# Designing a minibinder for a molybdopterin-binding oxidoreductase domain

How do you grip a surface that mixes greasy side chains, an acidic helix and exposed strand backbone? That was the problem posed by this oxidoreductase molybdopterin-binding domain-containing protein from Hyphomicrobiales. All structures and effects here were computed from a model's assessment of the interface, and none was measured.

Target: MAEPGFLKLLRGALLALAVLAGAGSPLHAEEVAVLDGAVRQSLVLSEATLRSVPATAIDVDFETGKDREIGHYTGALLWSLIEKAGLVNEPGKNTALRHTLLVTGRDGYAVSLSIGELDPHYAGKAVLLAYAGGEPPLSPSRLRLLVPGDAHGGRSVRDVVRIEVK

Starting binder, 84 residues: MERRELRRLVERYERRLEELRARAERSGNPEAFMYLRQAMVQLNLLNEQVSPGERSQRYRVSPEGIELAIAALEELIARVEAAL

Backbone model:
Amino acid sequence: MAEPGFLKLLRGALLALAVLAGAGSPLHAEEVAVLDGAVRQSLVLSEATLRSVPATAIDVDFETGKDREIGHYTGALLWSLIEKAGLVNEPGKNTALRHTLLVTGRDGYAVSLSIGELDPHYAGKAVLLAYAGGEPPLSPSRLRLLVPGDAHGGRSVRDVVRIEVK
Amino acid sequence: MERRELRRLVERYERRLEELRARAERSGNPEAFMYLRQAMVQLNLLNEQVSPGERSQRYRVSPEGIELAIAALEELIARVEAAL
Repeated sequence: MAEPGFLKLLRGALLALAVLAGAGSPLHAEEVAVLDGAVRQSLVLSEATLRSVPATAIDVDFETGKDREIGHYTGALLWSLIEKAGLVNEPGKNTALRHTLLVTGRDGYAVSLSIGELDPHYAGKAVLLAYAGGEPPLSPSRLRLLVPGDAHGGRSVRDVVRIEVK
Repeated sequence: MERRELRRLVERYERRLEELRARAERSGNPEAFMYLRQAMVQLNLLNEQVSPGERSQRYRVSPEGIELAIAALEELIARVEAAL
């Protein structure tokens, strides 16, 4: 008995639903963050790139608005990623210190940092691009910026999508 | 690790890196300097746990993080030596 036409339509609809579900745009929600701008080599902050620098694990205890956040995080030091990308500096003495970074999350929340905050010869803050830990758990596709030592967590950017060196 | 023990470890690494920097200056190999800069990042993490500033009370390198930093330091030192 040949297959009824409605059965072919049903199988086609199921395949279309599976394709749409499988082709859903997790890329825009799971798009890999980039580090770019005044660097010799822009970085796609894939899992491989994030794990290509030493992992750093920290415990934090800071205030977020009217609450307190205590957490354990593992990630890549932002300075290590900057070193990997290689700053492009103006000619002259200490011009690397002129750079700032704009770190932007998926919802458009953004904060800035200075190179002097990160550079171990200066402030050397252990600013972390965290890819594990926290609640809910982070992942290489769900990155959080942590600025340890700040009294408040206002510079903690969730769901980082871009780190622009200016 | 006890703070006193960590302080002694940091001091040993400081002396080791200082020696390696002097050798790298003589060799002139930029690869050695790259690894030295990365090693200094790891040493800075450990040093913050020995001599905490006022704000470091709001974060610390975890016990796991100390072990990770030591392992990274040893690997980076080996890479400096290979590049000399």

The binder's second helix lay against target W79, E83 and P120. The following loop paired with the target strand around D59, and the third helix reached target P54 and A55. Each candidate was made from the best design so far, called the parent sequence.

## Candidate 1: G53T

Judged against the parent sequence, G53T conferred essentially no change in predicted binding. Neither residue at this binder loop position made steady target contact. Binder R55 gained a hydrogen bond to the backbone of target A123, but the swap was not kept.

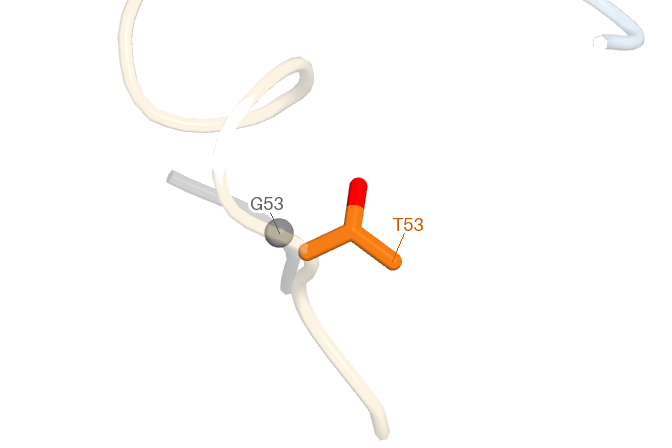
G53T has no target residue near enough to draw; close-ups show the old side chain in gray, the new in orange and target residues in blue. In every panel, a dashed line is a polar contact in that particular model; the description keeps to bonds found in a majority of the models.

## Candidate 2: E48D

When it came to E48D, predicted binding stayed about where it was. The glutamate, in the binder's second helix, had only grazed target G124, and the shorter aspartate made no lasting contact. Gains and losses elsewhere may have cancelled out.

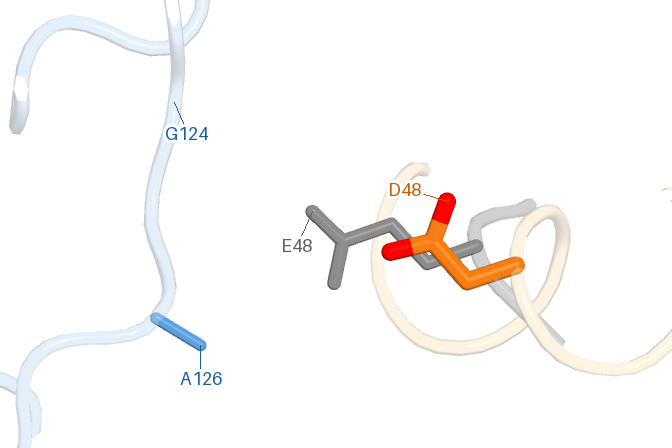
E48D with target G124 and A126.

## Candidate 3: Q42R

With Q42R in place, modelled binding was about the same as the parent's. This second-helix glutamine had rested on target P54. Arginine hydrogen-bonded to that proline's backbone and to target S80, and leaned on target L77. Binder N44, L45 and Y59 each lost a contact, possibly offsetting those additions.

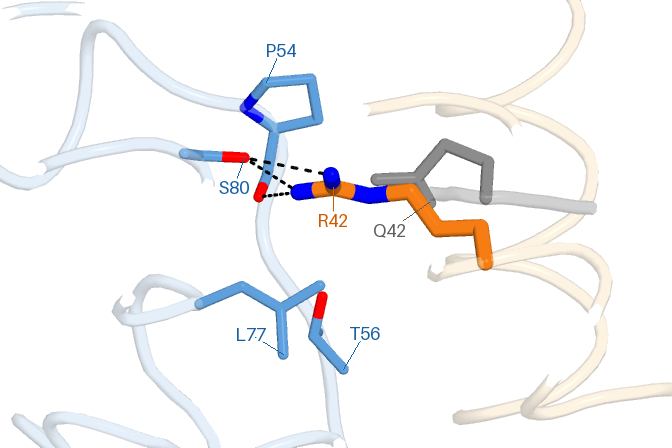
Q42R with target P54, T56, L77 and S80.

## Candidate 4: E48Y and S62I

Carrying E48Y and S62I, the binder was severely impaired in predicted binding. Binder loop residue S62 had hydrogen-bonded to the backbone of target A57, and isoleucine has no hydroxyl to offer there. However, the model could not place this binder reliably, so neither swap could be singled out.

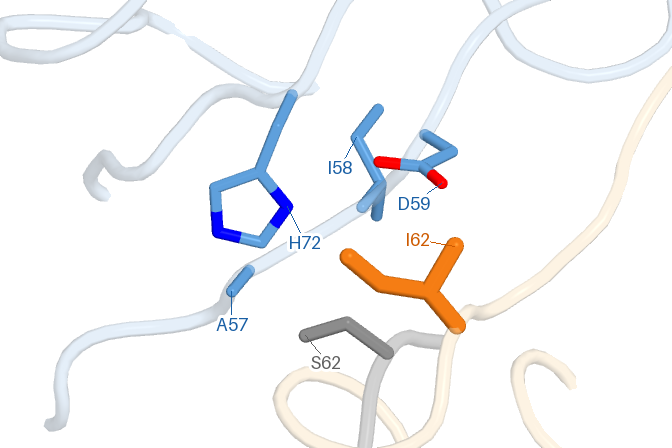
S62I with target A57, I58, D59 and H72.

## Candidate 5: V41Y

V41Y weakened predicted binding. This second-helix valine had sat against target W79 and P120. Tyrosine kept both, reached target L77 and G124 through A126, and hydrogen-bonded to the backbone of K125. Meanwhile, binder N44, L45 and Y59 lost contacts. The ring may have been too bulky for the helix to sit well.

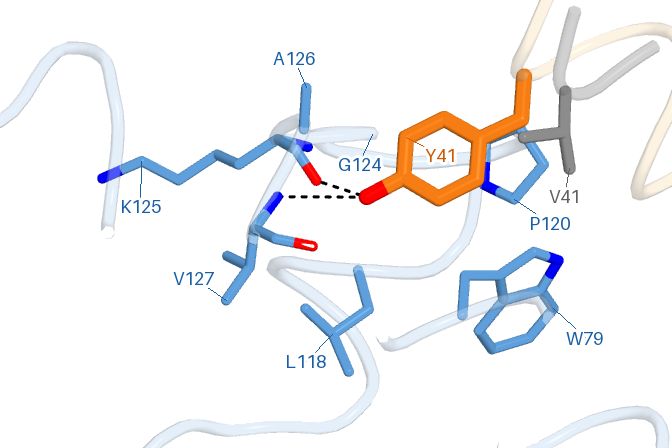
V41Y with target W79, L118, P120 and G124 through V127.

## Candidate 6: N44S and V61H

The N44S/V61H variant's computed affinity decreased. In the binder's second helix, serine lost the asparagine's hydrogen bond to the backbone of target G124. In the loop, histidine only brushed target A57 and I58, as valine had. That hydrogen bond had also vanished harmlessly in candidates 2 and 3, so a polar ring beside target I58 is a suspect, though neither swap was tested alone.

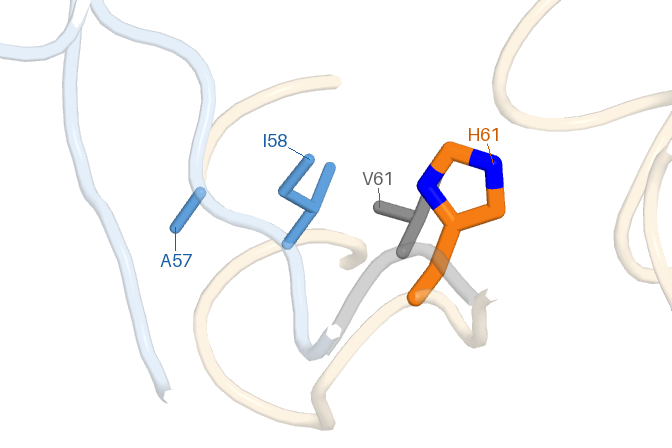
V61H with target A57 and I58.

## Candidate 7: E18A and E48D

Relative to the parent, E18A with E48D left predicted binding about unchanged. Binder position 18, in the first helix, had no steady target contact either way, and D48 again made none. The starting design remained the parent sequence.

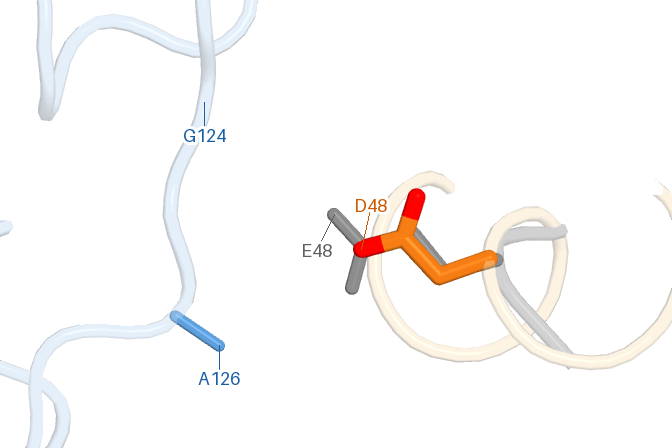
E48D with target G124 and A126.

## Candidate 8: E48A

As for E48A, modelled binding held roughly level. Alanine gave up the charge and the faint touch on target G124, suggesting that the binder's glutamate had contributed little.

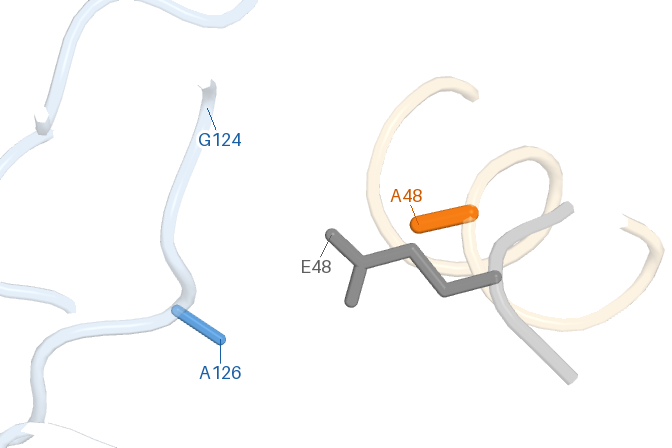
E48A with target G124 and A126.

## Candidate 9: M34S

With M34S in place, predicted binding was stronger than the parent's. The methionine, in the binder's second helix, had lacked a steady partner, whereas serine hydrogen-bonded to target E83. A small hydroxyl donor plausibly suited that carboxylate better than a long, greasy chain. Binder R37, Q38 and M40 gained packing on target H121, E83 and P120, respectively, while N44, L45 and Y59 lost contacts. This became the parent sequence.

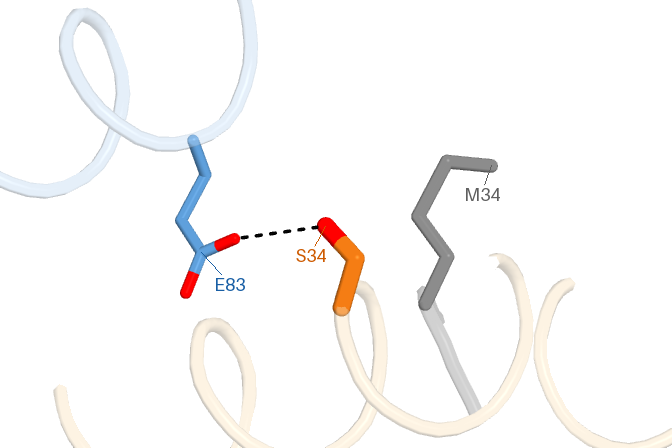
M34S with target E83.

## Candidate 10: R37I

Carrying R37I, the binder was predicted to bind less well than its new parent. Isoleucine, one helical turn from binder S34, still touched target E83 and H121 and added W79, but could not replace the arginine's salt bridge to E83. Nonpolar packing was apparently a poor trade for that charge pair, and R37 stayed.

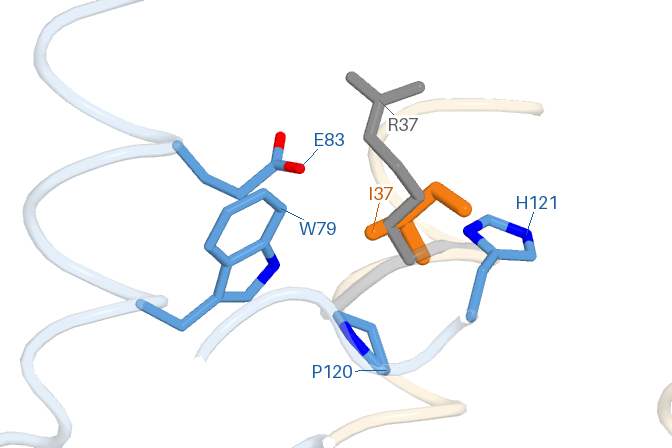
R37I with target W79, E83, P120 and H121.

## Candidate 11: Y59V

Y59V improved predicted binding. In the binder's loop, valine packed against target I58 and P148 just as tyrosine had, so the local contacts did not explain the gain. Valine's preference for extended backbone may have helped beside the target strand. Elsewhere, binder Q38 engaged target S80 and binder V41 reached target A126, while binder R58 and L68 lost contacts. The swap joined M34S in the parent sequence.

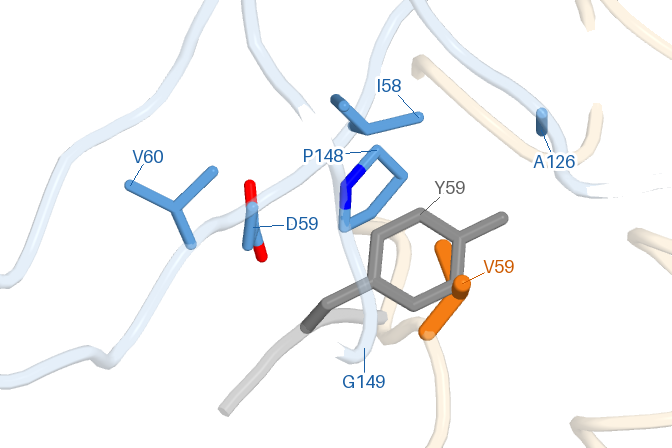
Y59V with target I58, D59, V60, A126, P148 and G149.

## Candidate 12: Q38M and V61L

The Q38M/V61L variant's predicted affinity increased. In the binder's second helix, methionine gave up the glutamine's hydrogen bond to target S80 but still lay across S80 and E83. In the loop, leucine kept the valine's contact with target I58, and binder L45 took over from V41 against target A126. Better nonpolar fit is a reasonable guess, but the credit could not be divided. Both swaps were carried forward.

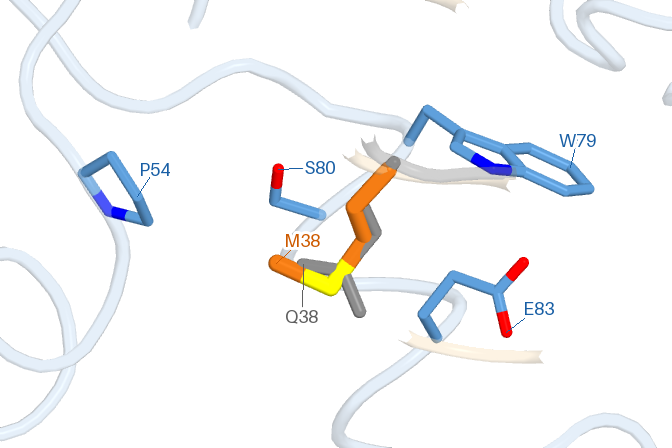
Q38M with target P54, W79, S80 and E83.

## Candidate 13: E54P

Compared with the updated parent, E54P conferred no real change in computed binding. Proline restricts the backbone, but this binder loop position had no steady target contact before or after. The swap was dropped.

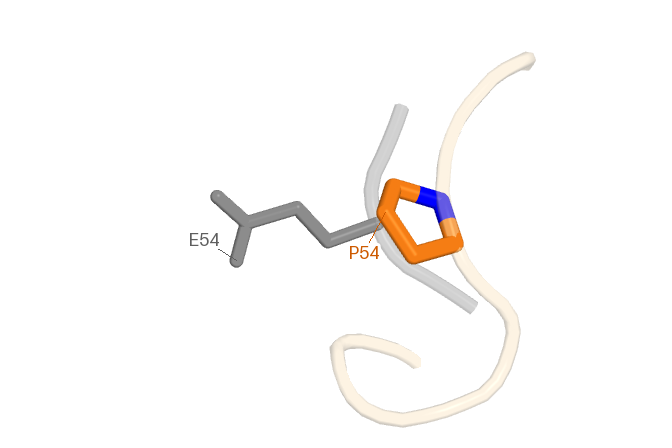
E54P, with no target residue close enough to draw.

## Candidate 14: E2S and E54P

For E2S together with E54P, predicted binding stayed about the same. Both binder positions lay in loops and neither engaged the target, so removing two negative charges there seemed to matter little.

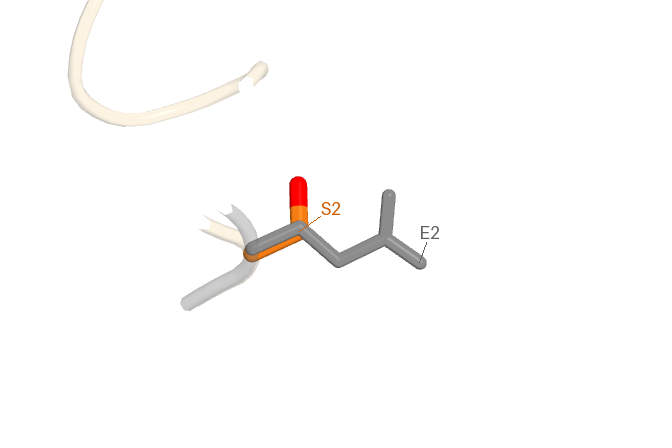
E2S, with no target residue close enough to draw.

## Candidate 15: E48K

With E48K in place, modelled binding was weaker than the parent's. The binder's glutamate had no steady contact by then, and lysine added a hydrogen bond to the backbone of target A123. The contacts did not explain the loss. Repulsion from nearby target K125 is one possibility, consistent with acidic and small neutral residues having been tolerated earlier.

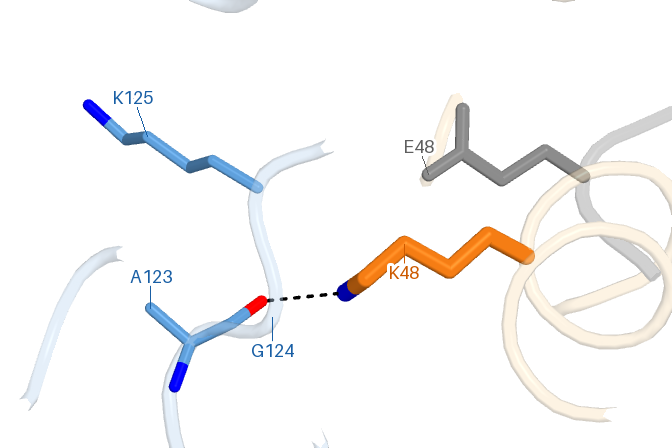
E48K with target A123, G124 and K125.

## What this target wants from a binder

The best design was candidate 12, carrying M34S, Q38M, Y59V and V61L. Its interface was confidently modelled, and it was predicted to bind far better than the starting design.

Final binder: MERRELRRLVERYERRLEELRARAERSGNPEAFSYLRMAMVQLNLLNEQVSPGERSQRVRLSPEGIELAIAALEELIARVEAAL

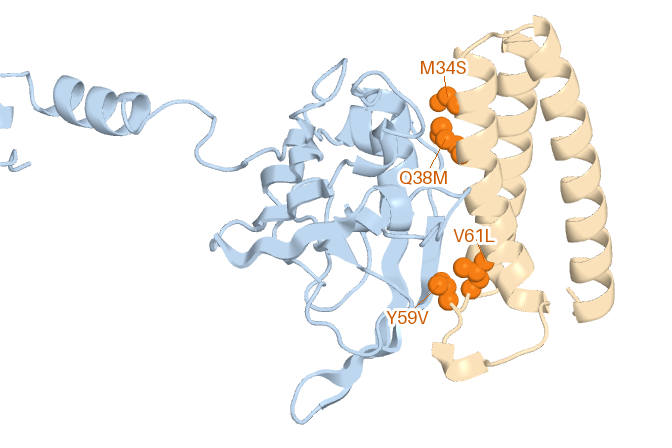
The final complex, with the target pale blue, the binder pale orange and side chains that differ from the start as orange spheres.

The predictions favor polar partners for target E83: a small hydrogen-bond donor at binder position 34 and a salt-bridging arginine at 37. Further along that helix, they favor nonpolar packing, with binder M38 over target S80 and E83, M40 against target P120 and H121, and a compact V41 against target L77, W79 and P120.

Along the target strand, the predictions favor aliphatic residues at binder 59 and 61 around target I58, flanking the backbone pairing of binder R60 with target D59. The changes at 38 and 61 were only supported as a pair. Binder L68, A72 and L76 covered target A57 and P54, but were never varied.

The predictions argue against tyrosine at binder 41, isoleucine at 37, lysine at 48, and the pairs E48Y/S62I and N44S/V61H. Swaps at binder positions 2, 18, 53 and 54 offered no predicted gain, and extra contacts alone were no guarantee of a better design.